# Reshaping a minibinder against a Pseudomonas DUF7079 protein

The binder covers a largely hydrophobic surface on its target, a DUF7079 domain-containing protein from Pseudomonas. One part of that surface is helical and rich in tryptophan. The other runs from the end of a helix into a loop containing proline.

Target sequence: MTPEQRHNVRALLSESFVDSWVDYAWIARELEPFDLAELKRIFYEEVAPVCYYNIVAPVPPVWTGFEPVSLNEEIEELLEARRRNPLRRHWDRLWAATWIRLWSQECWDAIHQACLAQRQA

Starting binder sequence: MTKQEKLEKVVKDYRENIDAFGIGLLILVAVATATLKAKGYSDEKTDEIVDALSQGYKALFKQVIAESRKAYAEIAKLPN

The predicted pose of the binder on its target:
């Protein structure tokens, strides 16, 4: 996966966090070239830690999606912080496996089922 | 304090507390897992019970989210 492909994959996965109708079939078509295990890692380790706040926020959820440039900038800051600090990296893994997963698992399940359906067609 | 400053404060205060609720879940999961294993539950049964507790925690926190959104909406109605 190229850096440009990864940036686009992050934006596609972020679509599942909006408070409006989500075209999972379209997302799955766009994600067709990529390995599901890698997509799951990107979802839980990169996208959900940033985007899950939209689900738990004290303000109305975003209806139109996340702006891709800002999304990718925030994710790169997160990854840089993990590279600099092994304790942060370990903490983020635990956080993703518990708190993040609790709020984002339904989003991933919808993407995953749409991808399975697309790949069986 | 302006209306906008009040709204920003609600968001900031809540966001600072989200992580505390997440830490609460981590503690719940750790304590429940250790307790159930000490009582002789299998890994599979322990995971099942811990997942159910986590879903209950999520349901309670959804009420916190709903109350916070209600408070935000009430401030949003105020004149500037």
């Amino acid at each position: 996966m190229t850096p440009e492909q990864r940036h686009n994959v992050r934006a596609l996965l972020s679509e599942s966090f909006v408070d409006s109708w989500v075209d999972y079939a379209w997302i799955a078509r766009e994600l067709e070239p990529f390995d599901l295990a890698e997509l799951k890692r990107i979802f839980y380790e990169e996208v959900a830690p940033v985007c899950y706040y939209n689900i738990v926020a004290p303000v109305p959820p975003v209806w139109t999606g996340f702006e891709p440039v800002s999304l990718n900038e925030e994710i790169e800051e997160l990854l840089e912080a993990r590279r600099r600090n092994p304790l942060r990296r370990h903490w983020d893994r635990l956080w993703a496996a518990t708190w993040i997963r609790l709020w984002s698992q339904e989003c991933w399940d919808a993407i995953h089922q749409a991808c399975l359906a697309q790949r069986q067609a | 304090m302006t209306k906008q400053e009040k709204l920003e404060k609600v968001v900031k205060d809540y966001r600072e507390n989200i992580d505390a609720f997440g830490i609460g879940l981590l503690i719940l999961v750790a304590v429940a897992t250790a307790t159930l294993k000490a009582k002789g539950y299998s890994d599979e049964k322990t995971d099942e019970i811990v997942d159910a507790l986590s879903q209950g925690y999520k349901a309670l926190f959804k009420q916190v989210i709903a109350e916070s959104r209600k408070a935000y909406a009430e401030i949003a109605k105020l004149p500037n």

The 80-residue binder meets this surface with two helices. Between them they cover the target's W91, W95, W99 and W103, along with much of the stretch from Y53 to V59.

All structures and outcomes here are computed rather than measured, with changes in binding taken from how a structure prediction model rates each variant's interface. Every round mutates the baseline, the best binder so far, and is compared with it.

## Round 1: G to V at position 22

What happens when a glycine in the first helix becomes valine? Computed binding goes down. The glycine only grazes the target's W95 and W99, whereas valine packs against both. Nearby, however, the binder's I18, D19 and I23 lose contacts with the target's V56, Y53 and W91, respectively. The branched side chain may wedge the surfaces apart, and the baseline keeps glycine.

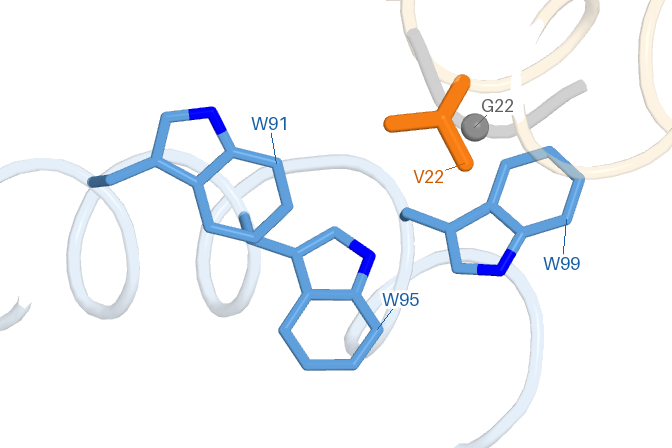
G to V at position 22, with the old residue in gray, the new one in orange and the target's W91, W95 and W99 in blue. In every panel, a dashed line is a polar contact in that particular model; the text counts only contacts that most of the models share.

## Round 2: I to N at position 18 and F to W at position 21

How does the first helix fare with a polar amide and a larger ring? The pair outperforms the baseline in silico. Isoleucine rests on the target's Y53, V56 and W99, while asparagine stays against W99 and hydrogen bonds to both it and Y52. Either ring at position 21 packs against the target's W99. The binder's D19 loses its hydrogen bond to the target's Y53.

Tyrosine and tryptophan carry polar groups that an amide can pair with, which may explain the gain, though neither mutation is tested alone. Both are carried forward.

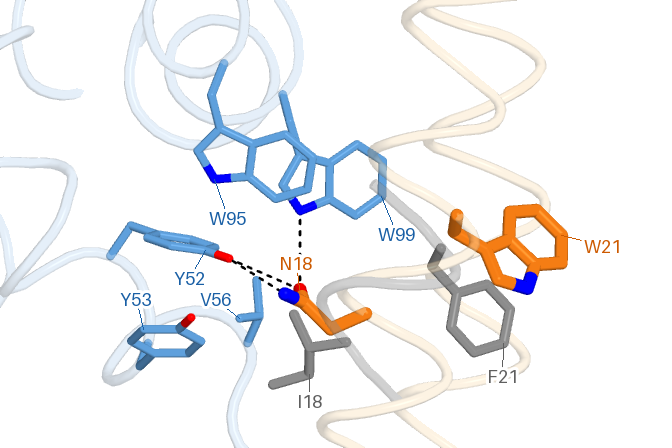
I to N at position 18 and F to W at position 21, near the target's Y52, Y53 and W99.

## Round 3: K to R at position 58 and I to Q at position 65

What do arginine and glutamine bring to the second helix? Together they send computed binding down. Arginine keeps lysine's packing against the target's L102 and W103, but trades a hydrogen bond to the L102 backbone for a salt bridge with E106. Glutamine keeps isoleucine's contact with the target's V56, leaves W103, and bonds to the backbone of I55 and V56. The binder's R69 also loses its bond to the target's I55. The new polar contacts apparently do not repay these losses, and neither mutation is kept.

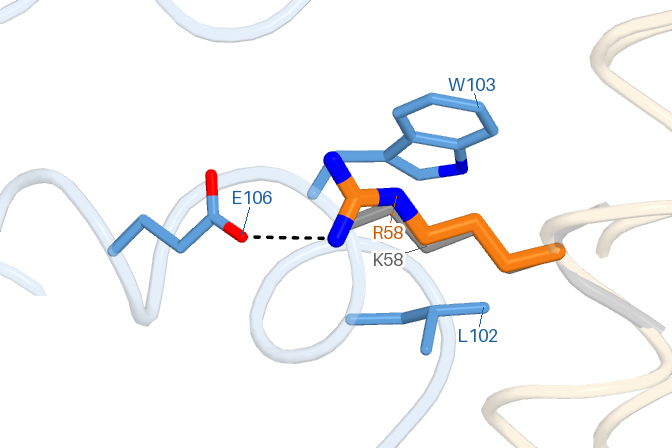
K to R at position 58, beside the target's L102, W103 and E106.

## Round 4: I to N at position 65

What about a shorter amide at position 65, on its own? It underperforms in silico. Isoleucine spans the target's V56 and W103, but asparagine reaches only V56, adding a hydrogen bond to its backbone. The binder's Y14 loses its own bond to that backbone, and the binder's R15 leaves the target's Y53. A hydrophobic bridge seems more useful here than an extra polar group, so isoleucine stays.

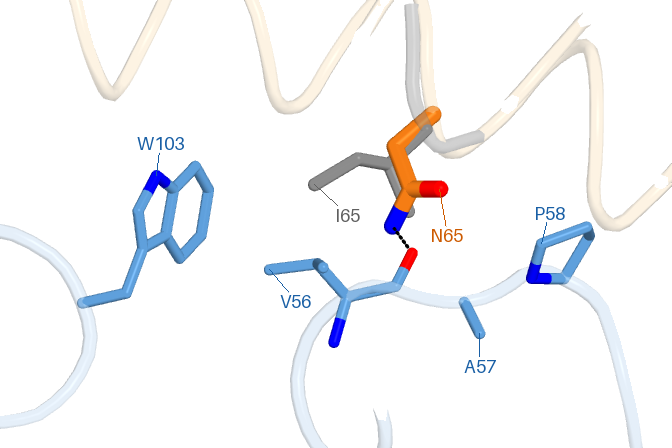
I to N at position 65, with the target's V56, A57, P58 and W103.

## Round 5: L to I at position 26

Does it matter where this first-helix side chain branches? Computed binding goes up with isoleucine, which joins the baseline. Both isomers lie against the target's W91, L94, W95 and T98, so the contacts do not explain the gain. A closer match in shape is one possibility.

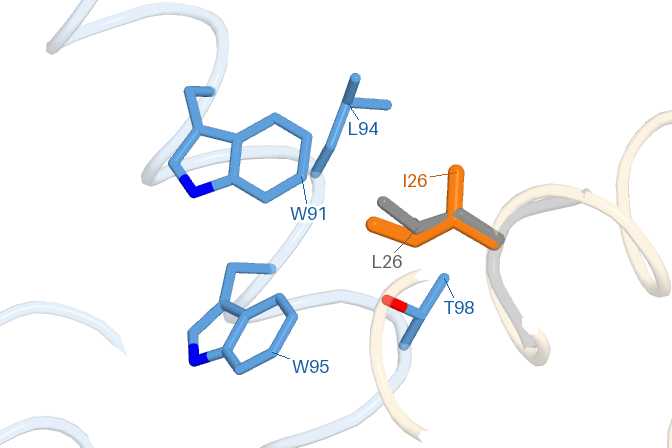
L to I at position 26, among the target's W91, L94, W95 and T98.

## Round 6: G to A at position 22

What does a single methyl group do here? Computed binding is about the same. Where glycine skims the target's W95 and W99, alanine settles against W99, and the binder's V29 gains contact with the target's T98. There appears to be room for something smaller than valine, but with no clear benefit, glycine remains.

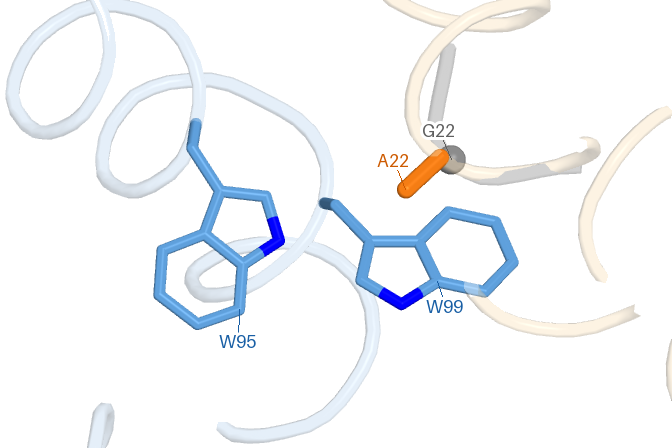
G to A at position 22, next to the target's W95 and W99.

## Round 7: K to M at position 58 and R to Y at position 69

How does the second helix respond when two positive residues become neutral? The variant underperforms in silico and is set aside. Methionine still rests on the target's L102 and W103, and tyrosine on the target's P58. Gone are the hydrogen bonds to the target's backbone, from lysine to L102 and from arginine to I55 and A57. The binder's I65 also slips off the target's W103. Packing alone may not replace those bonds, though the cost cannot be divided between the mutations.

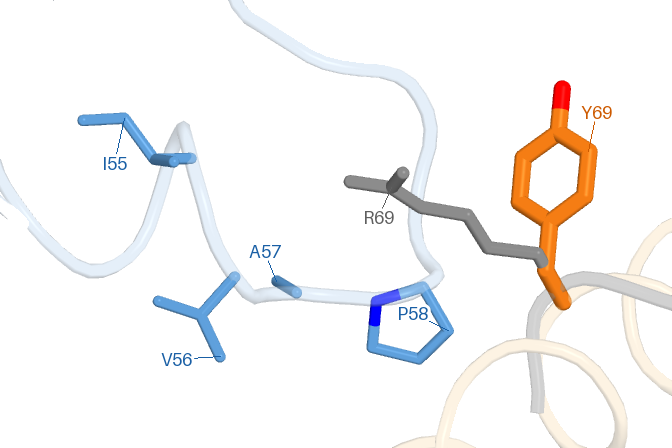
R to Y at position 69, alongside the target's I55 through P58.

## Round 8: V to L at position 10

Does a longer hydrophobic side chain early in the first helix make a difference? The variant roughly matches the baseline in silico. Leucine meets the target's P58 just as valine does, while the binder's Y72 loses contact with that proline. The extra carbon finds no new partner, and valine is retained.

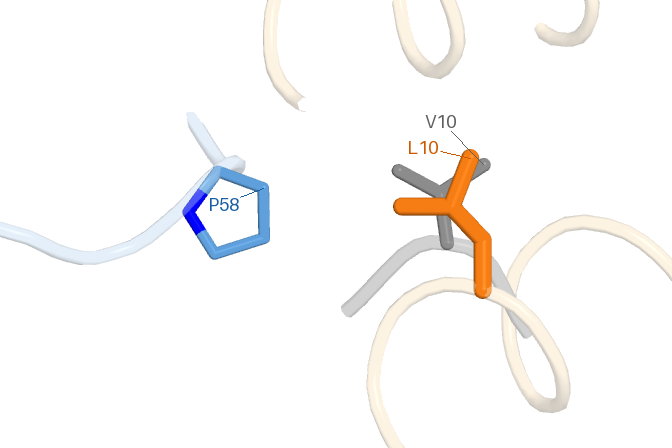
V to L at position 10, beside the target's P58.

## Round 9: Y to N at position 14

What follows when a large ring in the first helix gives way to a small amide? Computed binding goes up. Tyrosine lies across the target's Y53, V56, A57 and P58 and hydrogen bonds to the V56 backbone. Asparagine keeps that bond and the P58 contact, and adds a hydrogen bond to Y53.

The target's Y53 also gains a backbone hydrogen bond with the binder's R15 and packing from the binder's N18. This network plausibly outweighs the lost packing, including that of the binder's N18 and S68 against the target's W99 and P58, respectively. Asparagine enters the baseline.

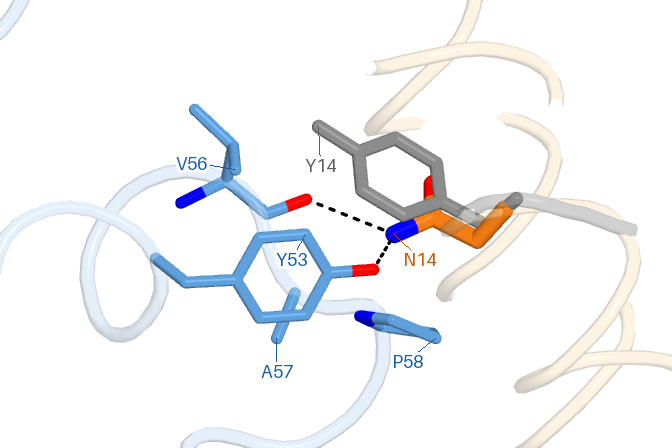
Y to N at position 14, with the target's Y53, V56, A57 and P58.

## Round 10: I to W at position 65

How does a bulky aromatic residue do at position 65? Tryptophan underperforms isoleucine in silico and is dropped. It stays against the target's V56 and bonds to the backbone of V56 and A57, but loses W103, as both amides do. The binder's N18 regains packing with the target's W99, while the binder's R69 loses its bonds to the target's I55 and A57. The ring may be competing with arginine for the same stretch of backbone.

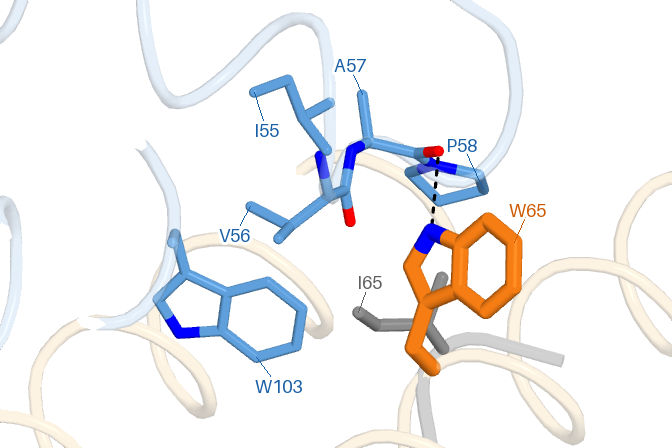
I to W at position 65, near the target's I55 through P58 and W103.

## Round 11: G to M at position 22 and K to M at position 62

What comes of placing a methionine in each helix? Computed binding goes down, so neither is kept. At position 62, methionine touches the target's W103 as lysine does. At position 22, it replaces glycine's glancing contact with packing against the target's W91, W95 and W99.

The binder gains packing from N18 to the target's W99 and a salt bridge from K58 to the target's E106. However, its I26 leaves the target's W95 and T98, and its R15 loses the bond to the target's Y53. Crowding at position 22 is a plausible cause, although this pair does not isolate it.

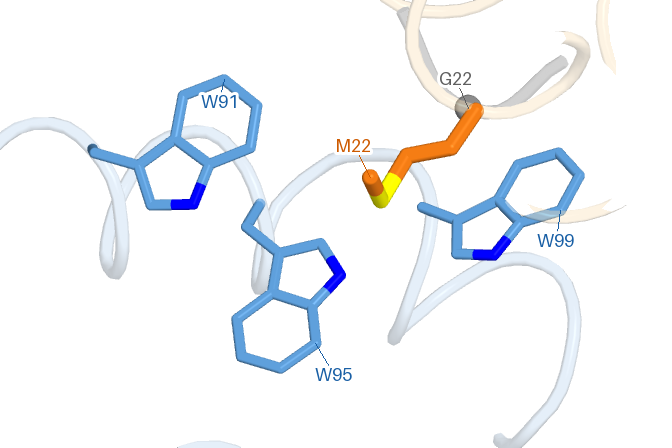
G to M at position 22, among the target's W91, W95 and W99.

## Round 12: Y to M at position 57

What if this second-helix ring becomes a flexible chain? Computed binding holds about level. Tyrosine leans on the target's W99, whereas methionine finds no lasting contact. The ring seems dispensable, perhaps because other binder residues also cover that tryptophan. The baseline is unchanged.

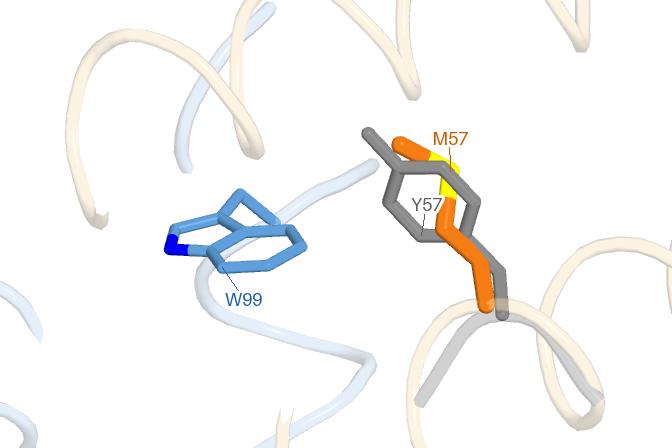
Y to M at position 57, shown with the target's W99.

## Round 13: F to D at position 61

How does an acid fare in place of phenylalanine in the second helix? It underperforms in silico. Phenylalanine contacts the target's W99 and W103, but aspartate reaches only W103. The binder's N14 and R15 lose their hydrogen bonds to the target's Y53, and the binder's N18 shifts its packing from there to the target's V56. A short, charged group is probably costly to bury beside these rings, and phenylalanine stays.

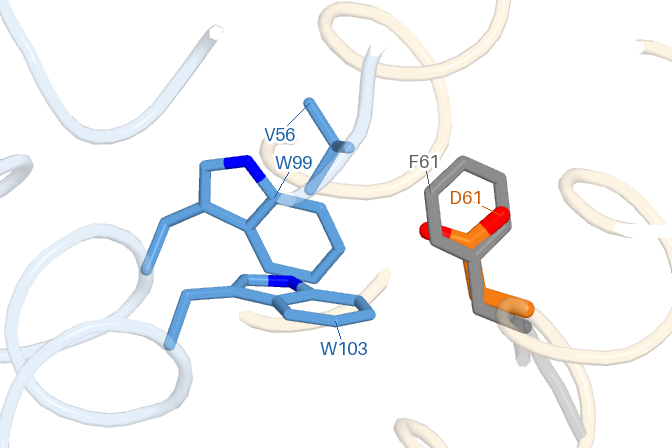
F to D at position 61, with the target's V56, W99 and W103.

## Round 14: D to E at position 19

Does lengthening an acid in the first helix matter? The two designs are about even in silico, so aspartate remains. Either acid only brushes the target's W95. The binder's R15 loses its bond to the target's Y53, and the binder's N18 moves from that ring to the target's V56, apparently at little net cost.

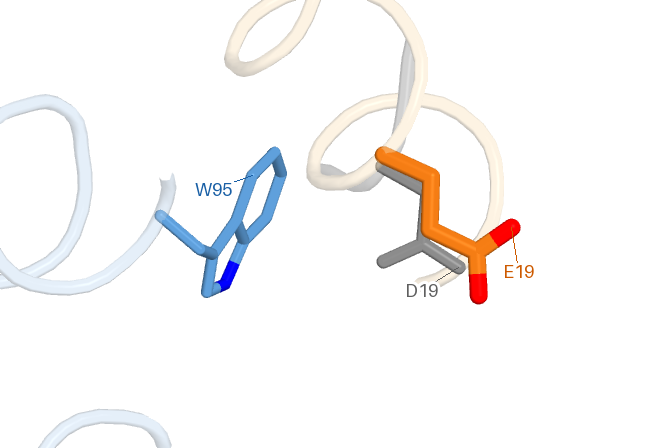
D to E at position 19, near the target's W95.

## Round 15: I to N at position 26

What happens when position 26 turns polar? Computed binding goes down. Isoleucine fits against the target's W91, L94, W95 and T98, while asparagine packs only against L94 and hydrogen bonds to T98. The binder's L25 leaves the target's L102, though the binder's S68 picks up the target's P58. The new bond seems a poor exchange for covering the tryptophans, and isoleucine is retained.

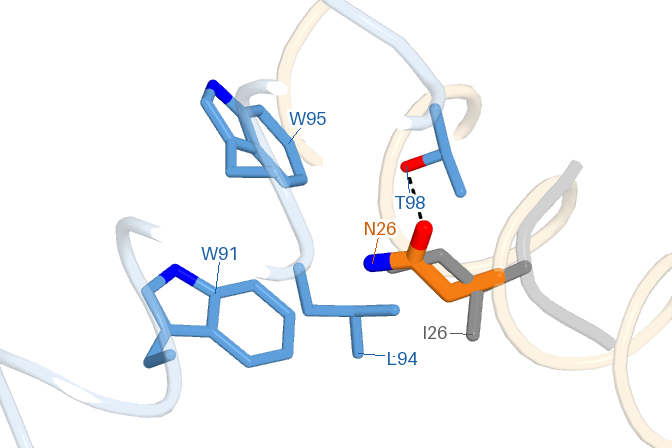
I to N at position 26, facing the target's W91, L94, W95 and T98.

## Round 16: S to K at position 68

What does a long, positive side chain do late in the second helix? Computed binding is essentially unchanged. Like serine, lysine makes only faint contact with the target's P58, which suggests a position on the rim of the interface. The baseline keeps serine.

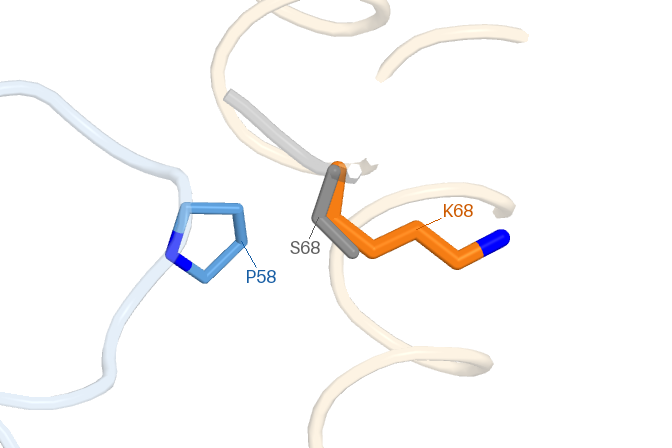
S to K at position 68, next to the target's P58.

## Round 17: I to A at position 26

And if position 26 stays nonpolar but shrinks? Alanine underperforms in silico and is not adopted. It retains the target's L94 but gives up W91, W95 and T98, although the binder's V29 now reaches that threonine. Taken with the asparagine result, this suggests that the site needs both bulk and hydrophobic character.

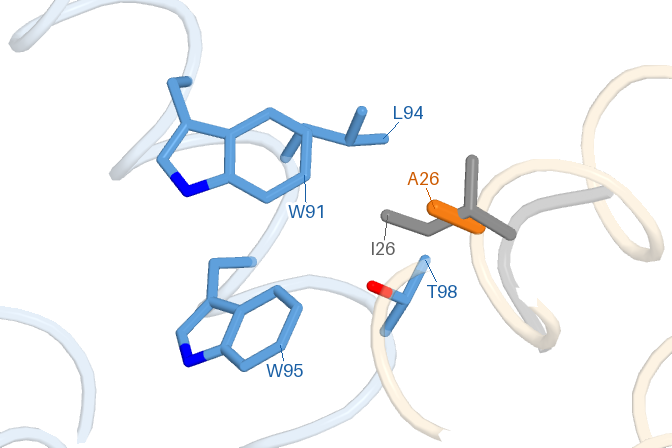
I to A at position 26, with the target's W91, L94, W95 and T98.

## Round 18: L to T at position 25 and R to L at position 69

What results from removing a leucine in the first helix and adding one in the second? Computed binding goes down. Threonine keeps the target's T98 and W99 but falls short of L102. The new leucine keeps the target's P58 but cannot make arginine's bonds to the I55 and A57 backbone.

Elsewhere, the binder's S54 and S68 gain the target's L102 and P58, while the binder's V10 and I26 lose the target's P58 and L94. Either mutation could be responsible, and neither is carried forward.

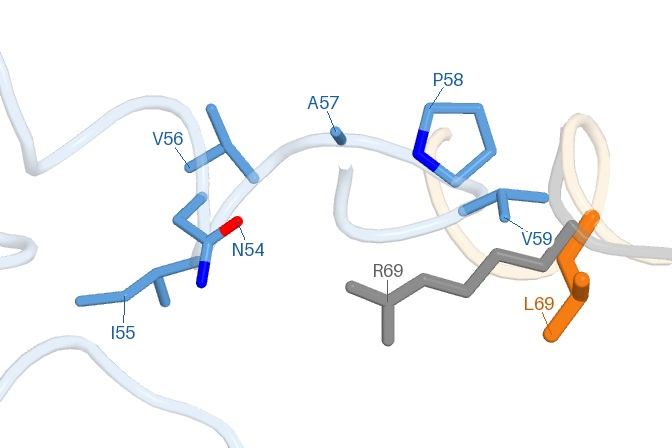
R to L at position 69, alongside the target's N54 through V59.

## Round 19: G to W at position 22 and R to W at position 69

How does the binder fare with a new tryptophan in each helix? It underperforms in silico by a wide margin. Where glycine hardly meets the target, tryptophan presses against the target's W91, L94, W95 and W99 and bonds to T98. At position 69, contact with the target's P58 survives, but the backbone bonds do not.

The whole binder shifts. Its N18 and A66 gain packing with the target's W99 and P58, its V10 leaves that proline, and its N14 loses the bonds to the target's Y53 and V56. Bulk at position 22 may force the move, though both mutations could contribute. The baseline stands.

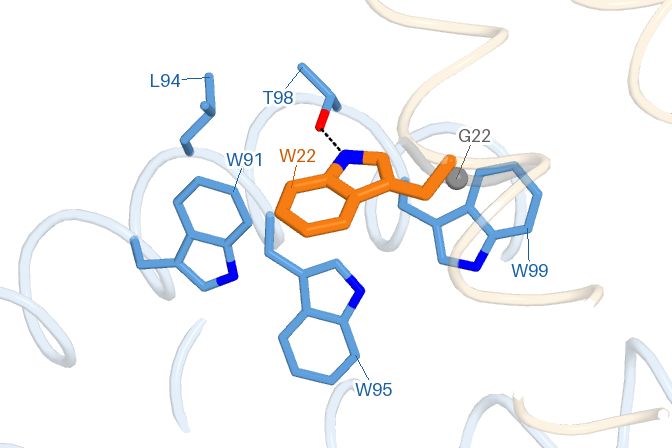
G to W at position 22, among the target's W91, L94, W95, T98 and W99.

## The resulting design

The best design carries Y to N at position 14, I to N at position 18, F to W at position 21 and L to I at position 26. It far outperforms the starting binder in silico, and its interface is predicted with confidence.

Final binder sequence: MTKQEKLEKVVKDNRENNDAWGIGLIILVAVATATLKAKGYSDEKTDEIVDALSQGYKALFKQVIAESRKAYAEIAKLPN

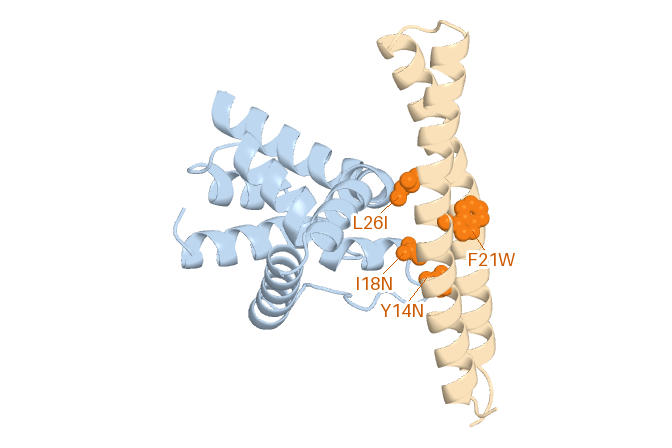
The final complex, with the target in pale blue, the binder in pale orange and the side chains that differ from the start as orange spheres.

## What this target wants from a binder

The predictions favor hydrophobic side chains that span neighboring target residues. Isoleucine at binder position 26 covers the target's W91, L94, W95 and T98. Phenylalanine at 61 links the target's W99 and W103, and isoleucine at 65 links the target's V56 and W103. The binder's W21 and L25 add to this cover, though neither is tested alone.

Around the target's tyrosines and exposed backbone, the predictions favor well-placed hydrogen bonds. Asparagine at binder position 14 pairs with the target's Y53 and V56, and asparagine at 18 with the target's Y52 and W99. The binder's K58 and R69 reach the target's backbone, the first at L102 and the second at I55 and A57. The evidence for positions 18, 58 and 69 comes only from paired mutations.

Binder position 22 does best in silico as glycine or alanine, while positions 10, 19, 57 and 68 tolerate the one substitution tried at each. The predictions argue against bulk at 22, a small or polar residue at 26, an acid at 61, and an amide or tryptophan at 65. On this surface, a new contact has to be weighed against the neighboring contacts it displaces.